The target is the double-stranded RNA-binding (DRBM) domain of ribonuclease 3 from Ehrlichia chaffeensis.

Target sequence: DAKTILQELVQGKRLPAPAYHTIDKSGPDHNPTFTVEVRIPSYQAIQATGHNKKLAEQKAASLMLNQIHN

Starting antibody Fv, numbered sequentially along each chain: VH: QVQLQQSGPRLVRPSQTLSLTCAISGDSISSSTGAWSWIRQSPSRGLEWLGRTYVQNGWWNDYAVSVKSRITVNPDTSRNQFTLQLNSVTPEDTALYYCAREIGDGDPIDGAFDYWGQGTLVTVSS VL: QSALTQPASVSGSPGQSITISCTGTSSGGGGNYLVSWYQQHPDKAPKVLLYEVSKRPSGVSSRFSGSKSGNTASLTISGLQAEDQADYHCSSLQSGGIVVFGGGTKLTVL

Predicted complex (target, then binder):
């Protein structure tokens, strides 16, 4: 998955593991939308949303992989 | 019960470094469930978050834009404490300084400060 | 000066409900973020009342409730009591892990 691929990529670059944190939770309590941010030193932080934290993290990781490869 | 005990000088001269220490009891500085912040308060600026240190697959620091060039927050795991160093202070850095624990539901940097130190009034004056 | 705007003061009578707003700005990419509320009596450290908009820590009275709509979070205090007279602060977690506090609201109980 994207989080595992990202972690292996940054490890190969001798960078710290990516950090993820929740920066917003919105919508009704039974169906929330989470916004998560992923950070890697020297790269611009990337945000993504999902209906749970893990899904949002996977999307953020995927977007970060695109940033690093470009 | 978590307690945060602050120590450090109350008077600092302009251009010097302000250094404060926050000792933690009832929790561990190395806990991955929380983060450790410095916050100051002055009549002109209100509450200002300055920065934090925390563990998430290694140590991280985040700093407020306004002080980023002058601030360092360091953990000391052997003493279960963390420090604030603010370089090149001016009278505008005069404030009541607090350390605080950040707590979230599974995220260490949720931004909720549930335990605060007692506060240290630091005056920057010649 | 702050990215979070609070009214400078509000007042109410014992037994009434009051609401304090905390509005973020959209400039600089400010959306609604995780919001916390703090009560501060004179010469005391702030005490957290709510986190994640509406969650109440153990030991905080159910008279304190929170909500968010669009770019504005609200703290509601019901059954106002004299001891509620204090300063109230909101905070928000922003991009890059940055925390911002509102300017504070002085609540007077008349």
């Amino acid at each position: 998955d994207a989080k595992t691929i990202l972690q292996e990529l940054v490890q190969g670059k001798r960078l710290p593991a990516p950090a993820y944190h929740t920066i917003d939770k919105s919508g009704p309590d039974h169906n929330p939308t989470f916004t998560v941010e992923v950070r890697i030193p020297s790269y611009q932080a990337i945000q993504a949303t999902g209906h749970n934290k893990k899904l949002a993290e996977q999307k953020a990781a995927s977007l970060m992989l695109n940033q690093i490869h470009n | 019960q978590v307690q945060l005990q602050q120590s450090g000088p109350r008077l600092v001269r302009p251009s010097q470094t302000l250094s404060l220490t926050c000792a933690i009891s009832g929790d561990s500085i190395s806990s991955s469930t929380g983060a450790w912040s410095w916050i100051r308060q002055s009549p002109s600026r209100g509450l200002e978050w300055l920065g934090r240190t925390y563990v998430q697959n290694g140590w991280w620091n985040d700093y407020a834009v306004s002080v980023k060039s002058r601030i360092t927050v360091n953990p000391d795991t052997s003493r279960n404490q963390f420090t604030l160093q603010l370089n090149s202070v001016t009278p505008e850095d005069t404030a009541l300084y607090y350390c605080a624990r950040e707590i979230g539901d599974g995220d260490p940097i949720d931004g909720a400060f549930d335990y605060w130190g007692q506060g240290t009034l630091v005056t920057v004056s010649s | 000066q702050s990215a979070l705007t609070q009214p400078a003061s509000v007042s109410g009578s014992p037994g009434q409900s009051i609401t304090i707003s905390c509005t973020g700005t959209s400039s600089g990419g400010g959306g609604n973020y995780l919001v916390s509320w703090y009560q501060q009596h004179p010469d005391k450290a702030p005490k957290v009342l709510l986190y994640e908009v509406s969650k109440r820590p153990s030991g905080v009275s159910s008279r304190f409730s929170g909500s968010k709509s669009g770019n504005t979070a609200s703290l509601t205090i019901s059954g106002l009591q004299a001891e509620d007279q204090a300063d109230y602060h909101c905070s928000s977690l922003q991009s890059g892990g940055i925390v911002v506090f509102g300017g504070g609201t002085k609540l007077t109980v008349l």

Each effect reported here rests on a computed assessment of a predicted complex, so neither structures nor outcomes are measured.

The first candidate, light G96T in CDR-L3, is predicted to bind much more weakly than the starting design. The backbone of light Gly96 hydrogen-bonds to target Glu37 and Arg39. A β-branched threonine may fit this loop poorly, but the variant cannot be placed reliably enough to tell.

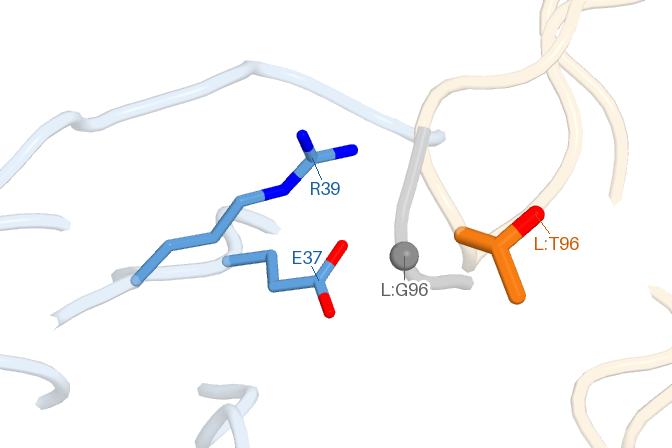
Light G96T near target Glu37 and Arg39, with the old side chain in gray, the new one in orange and target residues in blue. These views use one predicted model apiece and draw its polar contacts as dashes; the discussion ignores those that don't recur across predictions.

Light S95N, one position earlier, comes out behind the starting design in the prediction. Light Ser95 hydrogen-bonds to target Glu37 and Gln47, and the longer amide may not reproduce the geometry of its hydroxyl. The variant's own contacts are uncertain.

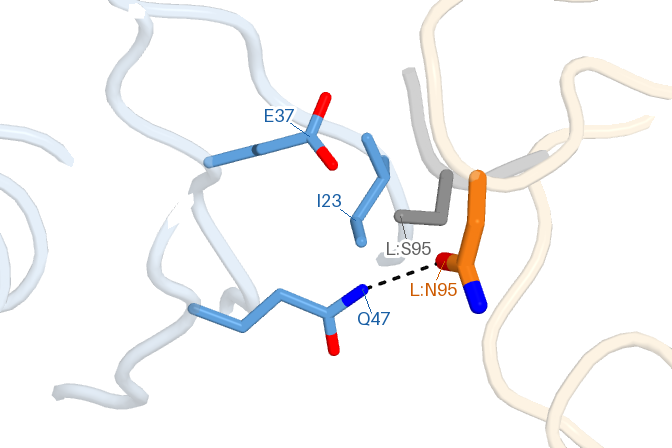
Light S95N with target Ile23, Glu37 and Gln47.

Light L34F, in CDR-L1, is predicted to bind more tightly and becomes the current lead. Both residues lie against target Thr22, Ile23 and Asp24 and form a main-chain hydrogen bond with Ile23. Since the partners are the same, the gain may come from the broad ring covering this strand more fully.

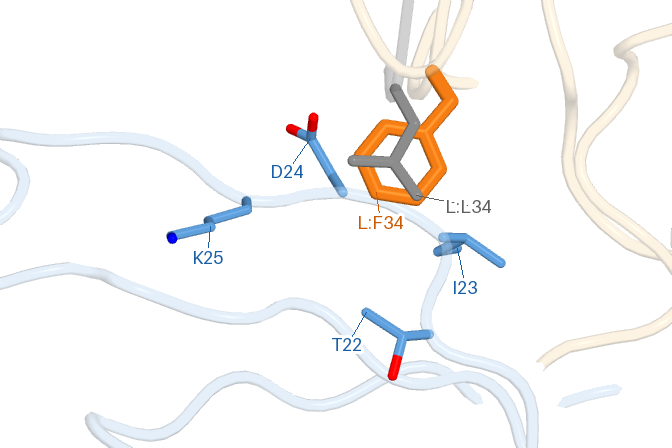
Light L34F beside target Thr22, Ile23, Asp24 and Lys25.

Adding heavy I109V, in CDR-H3, gives a candidate that comes out ahead in the prediction, and the substitution is carried forward. Valine, shorter by one carbon, rests on target His21 just as isoleucine does. The contacts do not explain the improvement.

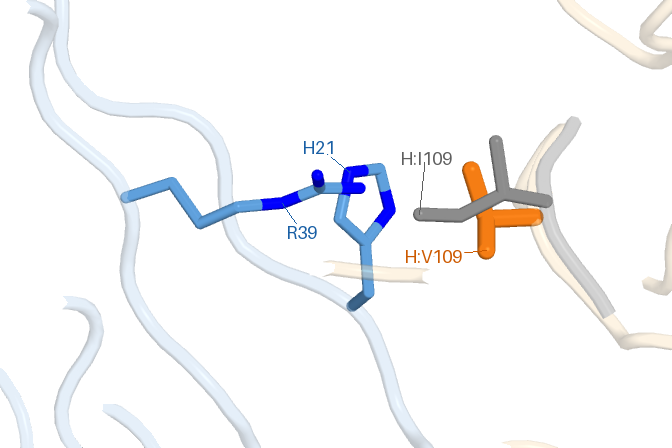
Heavy I109V with target His21 and Arg39.

With heavy W60F, in CDR-H2, the antibody is much less likely to bind, by the model. Heavy Trp60 spans target Ala19, Arg39, Ile40 and Pro41, whereas phenylalanine reaches only Ala19. Heavy Gln56 gains a hydrogen bond to the backbone of target Tyr20, but it and heavy Asn57 lose their packing against target Ala19 and Ala17, respectively. The larger indole appears to seat the whole loop.

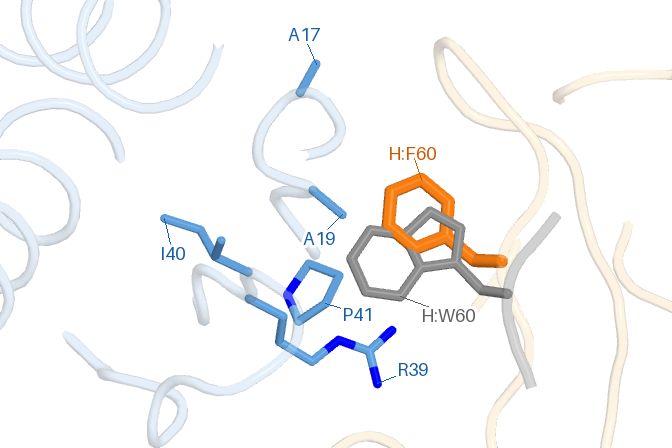
Heavy W60F among target Ala17, Ala19, Arg39, Ile40 and Pro41.

Light F34V is predicted to bind far worse. In the current lead, light Phe34 extends along the target from Thr22 to Lys25. Valine is probably too short to cover that stretch, although the model settles on no dependable arrangement for it.

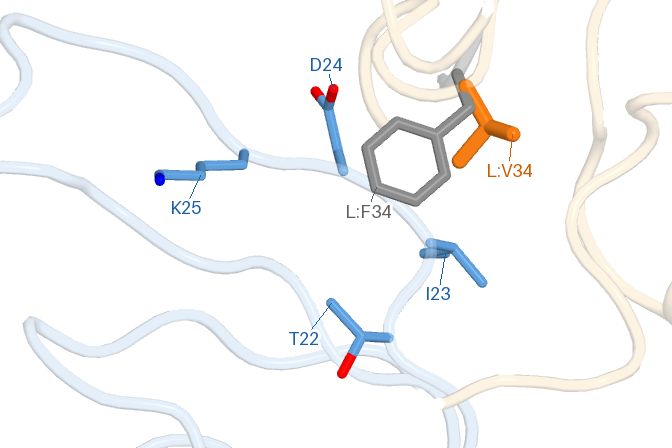
Light F34V, overlaid on the earlier design's pose, with target Thr22 through Lys25.

Light Y33I, also in CDR-L1, comes out far behind in the prediction. The tyrosine lies against target Ile23 and Asp24, while isoleucine only grazes Asp24. Light Phe34 loses its main-chain bond to target Ile23, and light Ser95 its bond to target Gln47, although light Lys68 gains one to the backbone of target Lys25. The ring may therefore help keep its neighbors aligned with the target.

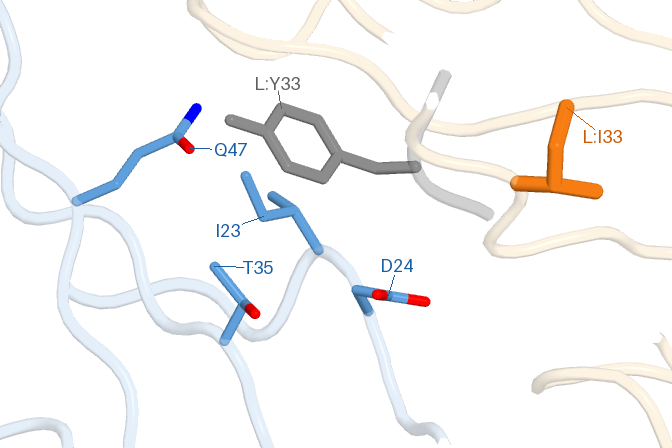
Light Y33I with target Ile23, Asp24, Thr35 and Gln47.

The candidate carrying light F34H is predicted to bind much more weakly. Histidine keeps the main-chain bond and packing with target Ile23 but gives up Thr22, Asp24 and Lys25. A smaller, more polar ring seems a poor replacement for the phenyl surface.

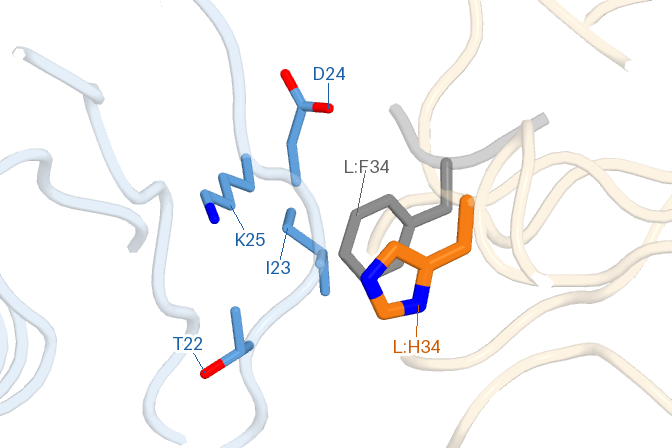
Light F34H beside target Thr22 through Lys25.

Heavy Q56R, in CDR-H2, makes binding much less likely, by the model. Arginine retains the contact with target Ala19 and adds a hydrogen bond to the backbone of target Tyr20, while heavy Asn57 comes away from target Ala17. The longer, charged side chain may disturb the loop at a cost that the new bond does not repay.

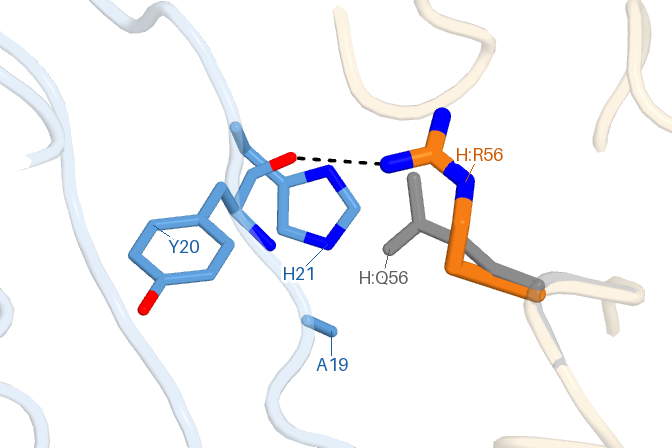
Heavy Q56R with target Ala19, Tyr20 and His21.

Light G96L is predicted to bind worse than the current lead, in which the glycine backbone bonds only to target Glu37. Leucine keeps that bond and adds both a backbone bond and packing with target Arg39. Meanwhile, target Gln47 switches its hydrogen bond from light Ser95 to light Tyr33. The added contacts do not account for the outcome, though the switch suggests that bulk here shifts the loop.

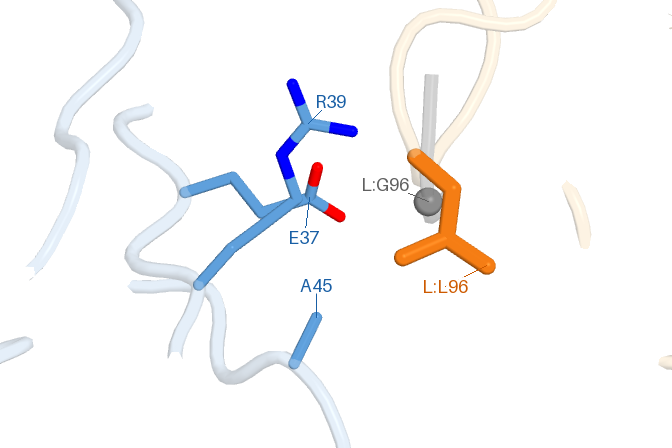
Light G96L near target Glu37, Arg39 and Ala45.

Light G96A comes out ahead in the prediction and joins the current lead. The backbone bond to target Glu37 persists, and heavy Tyr54 loses its hydrogen bond to target Arg39, so no new contact explains the gain. A methyl group may steady the loop in a space that accommodates threonine and leucine less well.

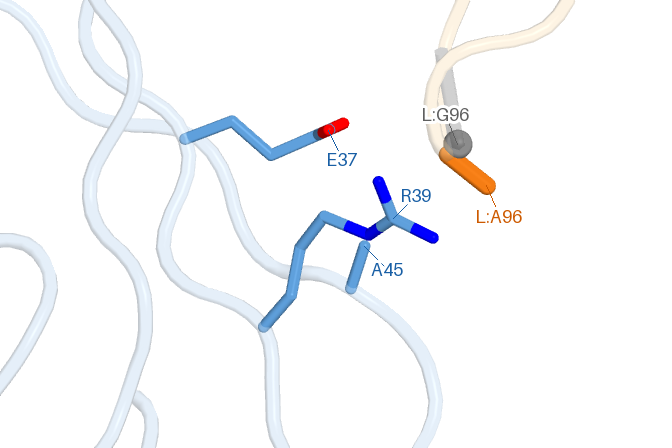
Light G96A near target Glu37, Arg39 and Ala45.

For light F34I, the prediction is much weaker binding. The variant has no reliable placement to compare with the phenylalanine's contacts along target Thr22 to Lys25. Together with valine, it suggests that a hydrophobic, β-branched side chain cannot stand in for the flat ring.

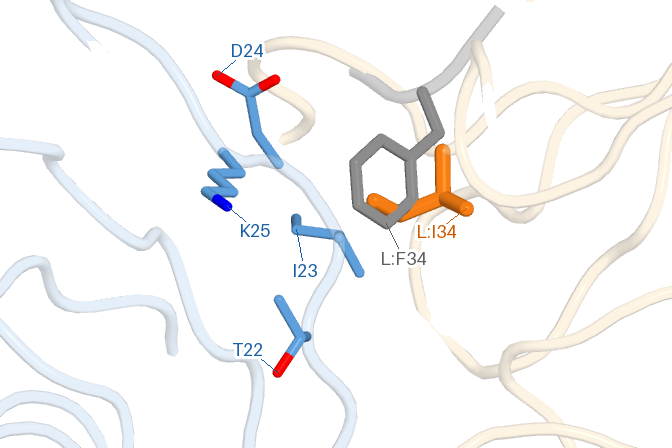
Light F34I with target Thr22 through Lys25.

Light F34N falls far behind the current lead in the prediction. How this candidate would sit on the target is unresolved, but a small polar amide presumably lacks the nonpolar area that phenylalanine lays on the strand.

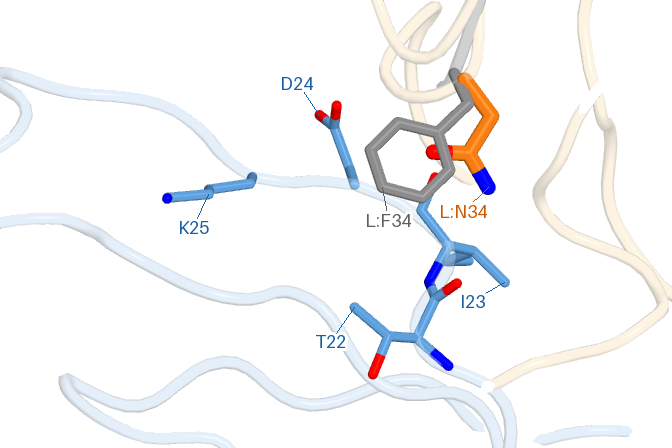
Light F34N, superimposed on the earlier design's pose, beside target Thr22 through Lys25.

Light L93K, in CDR-L3, is predicted to bind far worse. Light Leu93 sits against target Ile23, whereas lysine only brushes that residue and Thr22. Elsewhere, light Tyr33 gains a hydrogen bond to target Gln47. The likely cost lies in trading a hydrophobic contact for a charged group beside the nonpolar isoleucine.

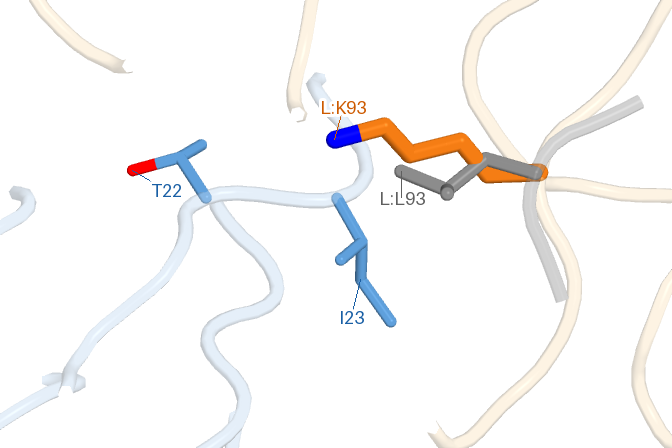
Light L93K with target Thr22 and Ile23.

By the model, light F34R is much less likely to bind. Arginine could in principle pair with target Asp24, but no trustworthy arrangement emerges to support this. Length and positive charge apparently do not make up for the lost ring.

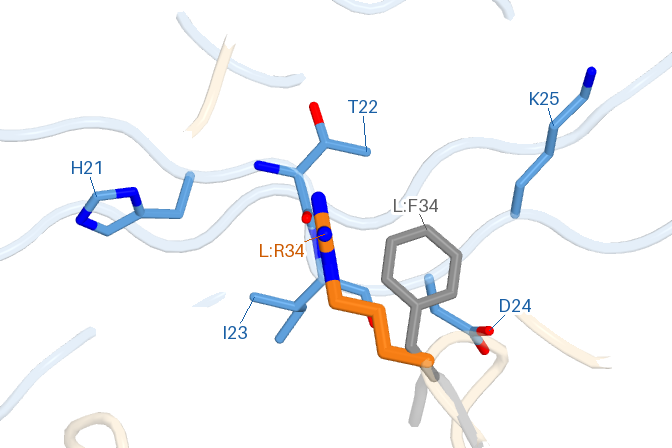
Light F34R, placed on the earlier design's pose, with target His21 through Lys25.

Light F34L, which restores the starting residue, is predicted to bind much more weakly than the current lead. Leucine preserves the main-chain bond to target Ile23 and the packing against Ile23 and Asp24, but misses Thr22 and Lys25. Heavy Tyr54 regains its hydrogen bond to target Arg39, while heavy Gln56 loses one to target His21. The shorter footprint fits the idea that this position benefits from the breadth of the phenyl ring as well as its hydrophobicity.

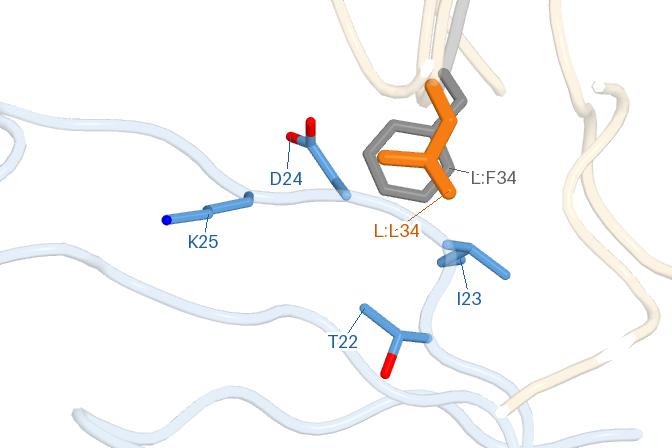
Light F34L beside target Thr22 through Lys25.

Heavy Y54H, in CDR-H2, comes out far behind in the prediction. In the current lead, the tyrosine both rests on and hydrogen-bonds to target His21, while histidine makes no consistent contact with the target. Heavy Gln56 also parts from target Ala19 and His21, and heavy Asn57 from target Ala17. New contacts appear between heavy Trp59 and target Pro16 and between light Tyr33 and target Gln47. This pattern suggests that the loop slips without the longer reach of the phenol.

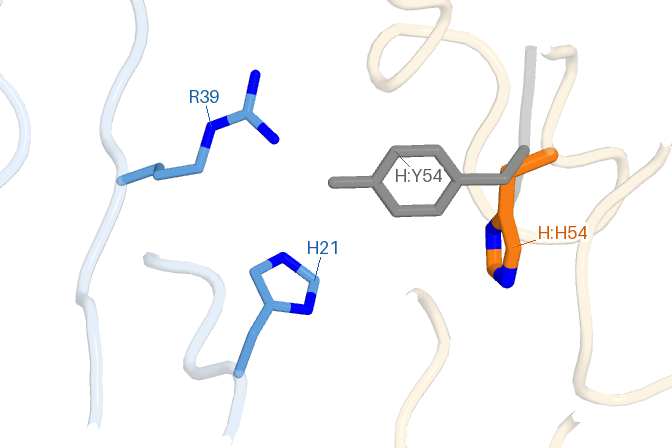
Heavy Y54H with target His21 and Arg39.

The best design overall combines heavy I109V with light L34F/G96A. It is predicted to bind far better than the starting design, and its interface is modelled with confidence.

Final antibody Fv: VH: QVQLQQSGPRLVRPSQTLSLTCAISGDSISSSTGAWSWIRQSPSRGLEWLGRTYVQNGWWNDYAVSVKSRITVNPDTSRNQFTLQLNSVTPEDTALYYCAREIGDGDPVDGAFDYWGQGTLVTVSS VL: QSALTQPASVSGSPGQSITISCTGTSSGGGGNYFVSWYQQHPDKAPKVLLYEVSKRPSGVSSRFSGSKSGNTASLTISGLQAEDQADYHCSSLQSAGIVVFGGGTKLTVL

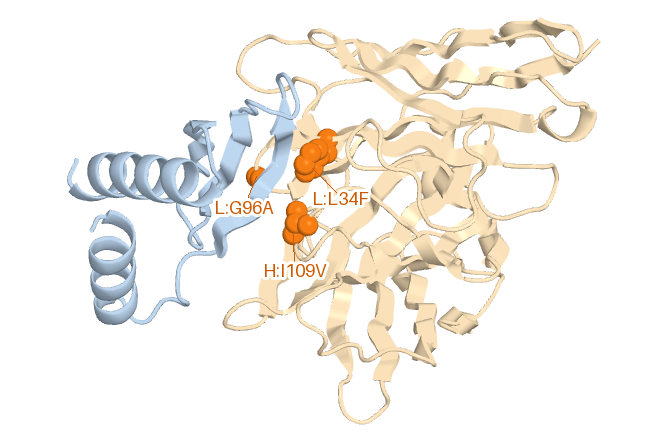
The whole final complex, with the target in pale blue, the antibody in pale orange and the side chains of heavy I109V and light L34F/G96A as orange spheres.

The predictions favor a binder that lays broad aromatic and nonpolar side chains on the target's strands. Along target Thr22 to Lys25, these are light Phe34, with its main-chain bond to Ile23, and light Tyr33 and Leu93, which close around the same isoleucine. Phenylalanine is preferred at light position 34 over every aliphatic, polar or charged alternative tried. On the heavy chain, the model favors tryptophan at position 60 across target Ala19 and Arg39 to Pro41, with tyrosine at 54 and glutamine at 56 hydrogen-bonding to target His21.

Elsewhere the predictions favor compact residues: valine at heavy 109 against target His21, serine at light 95 bonding to target Gln47, and alanine at light 96, whose backbone bonds to target Glu37. The final model also has hydrogen bonds from heavy Asp107 to target His21 and Thr22, and salt bridges from heavy Asp62 to target Arg39 and from light Lys68 to target Asp24, though no substitution tests these antibody positions. By the model, the changes to avoid are shrinking or removing the four aromatic side chains, enlarging light 95 or 96 beyond serine and alanine, and placing long, positively charged residues at light 34, light 93 or heavy 56.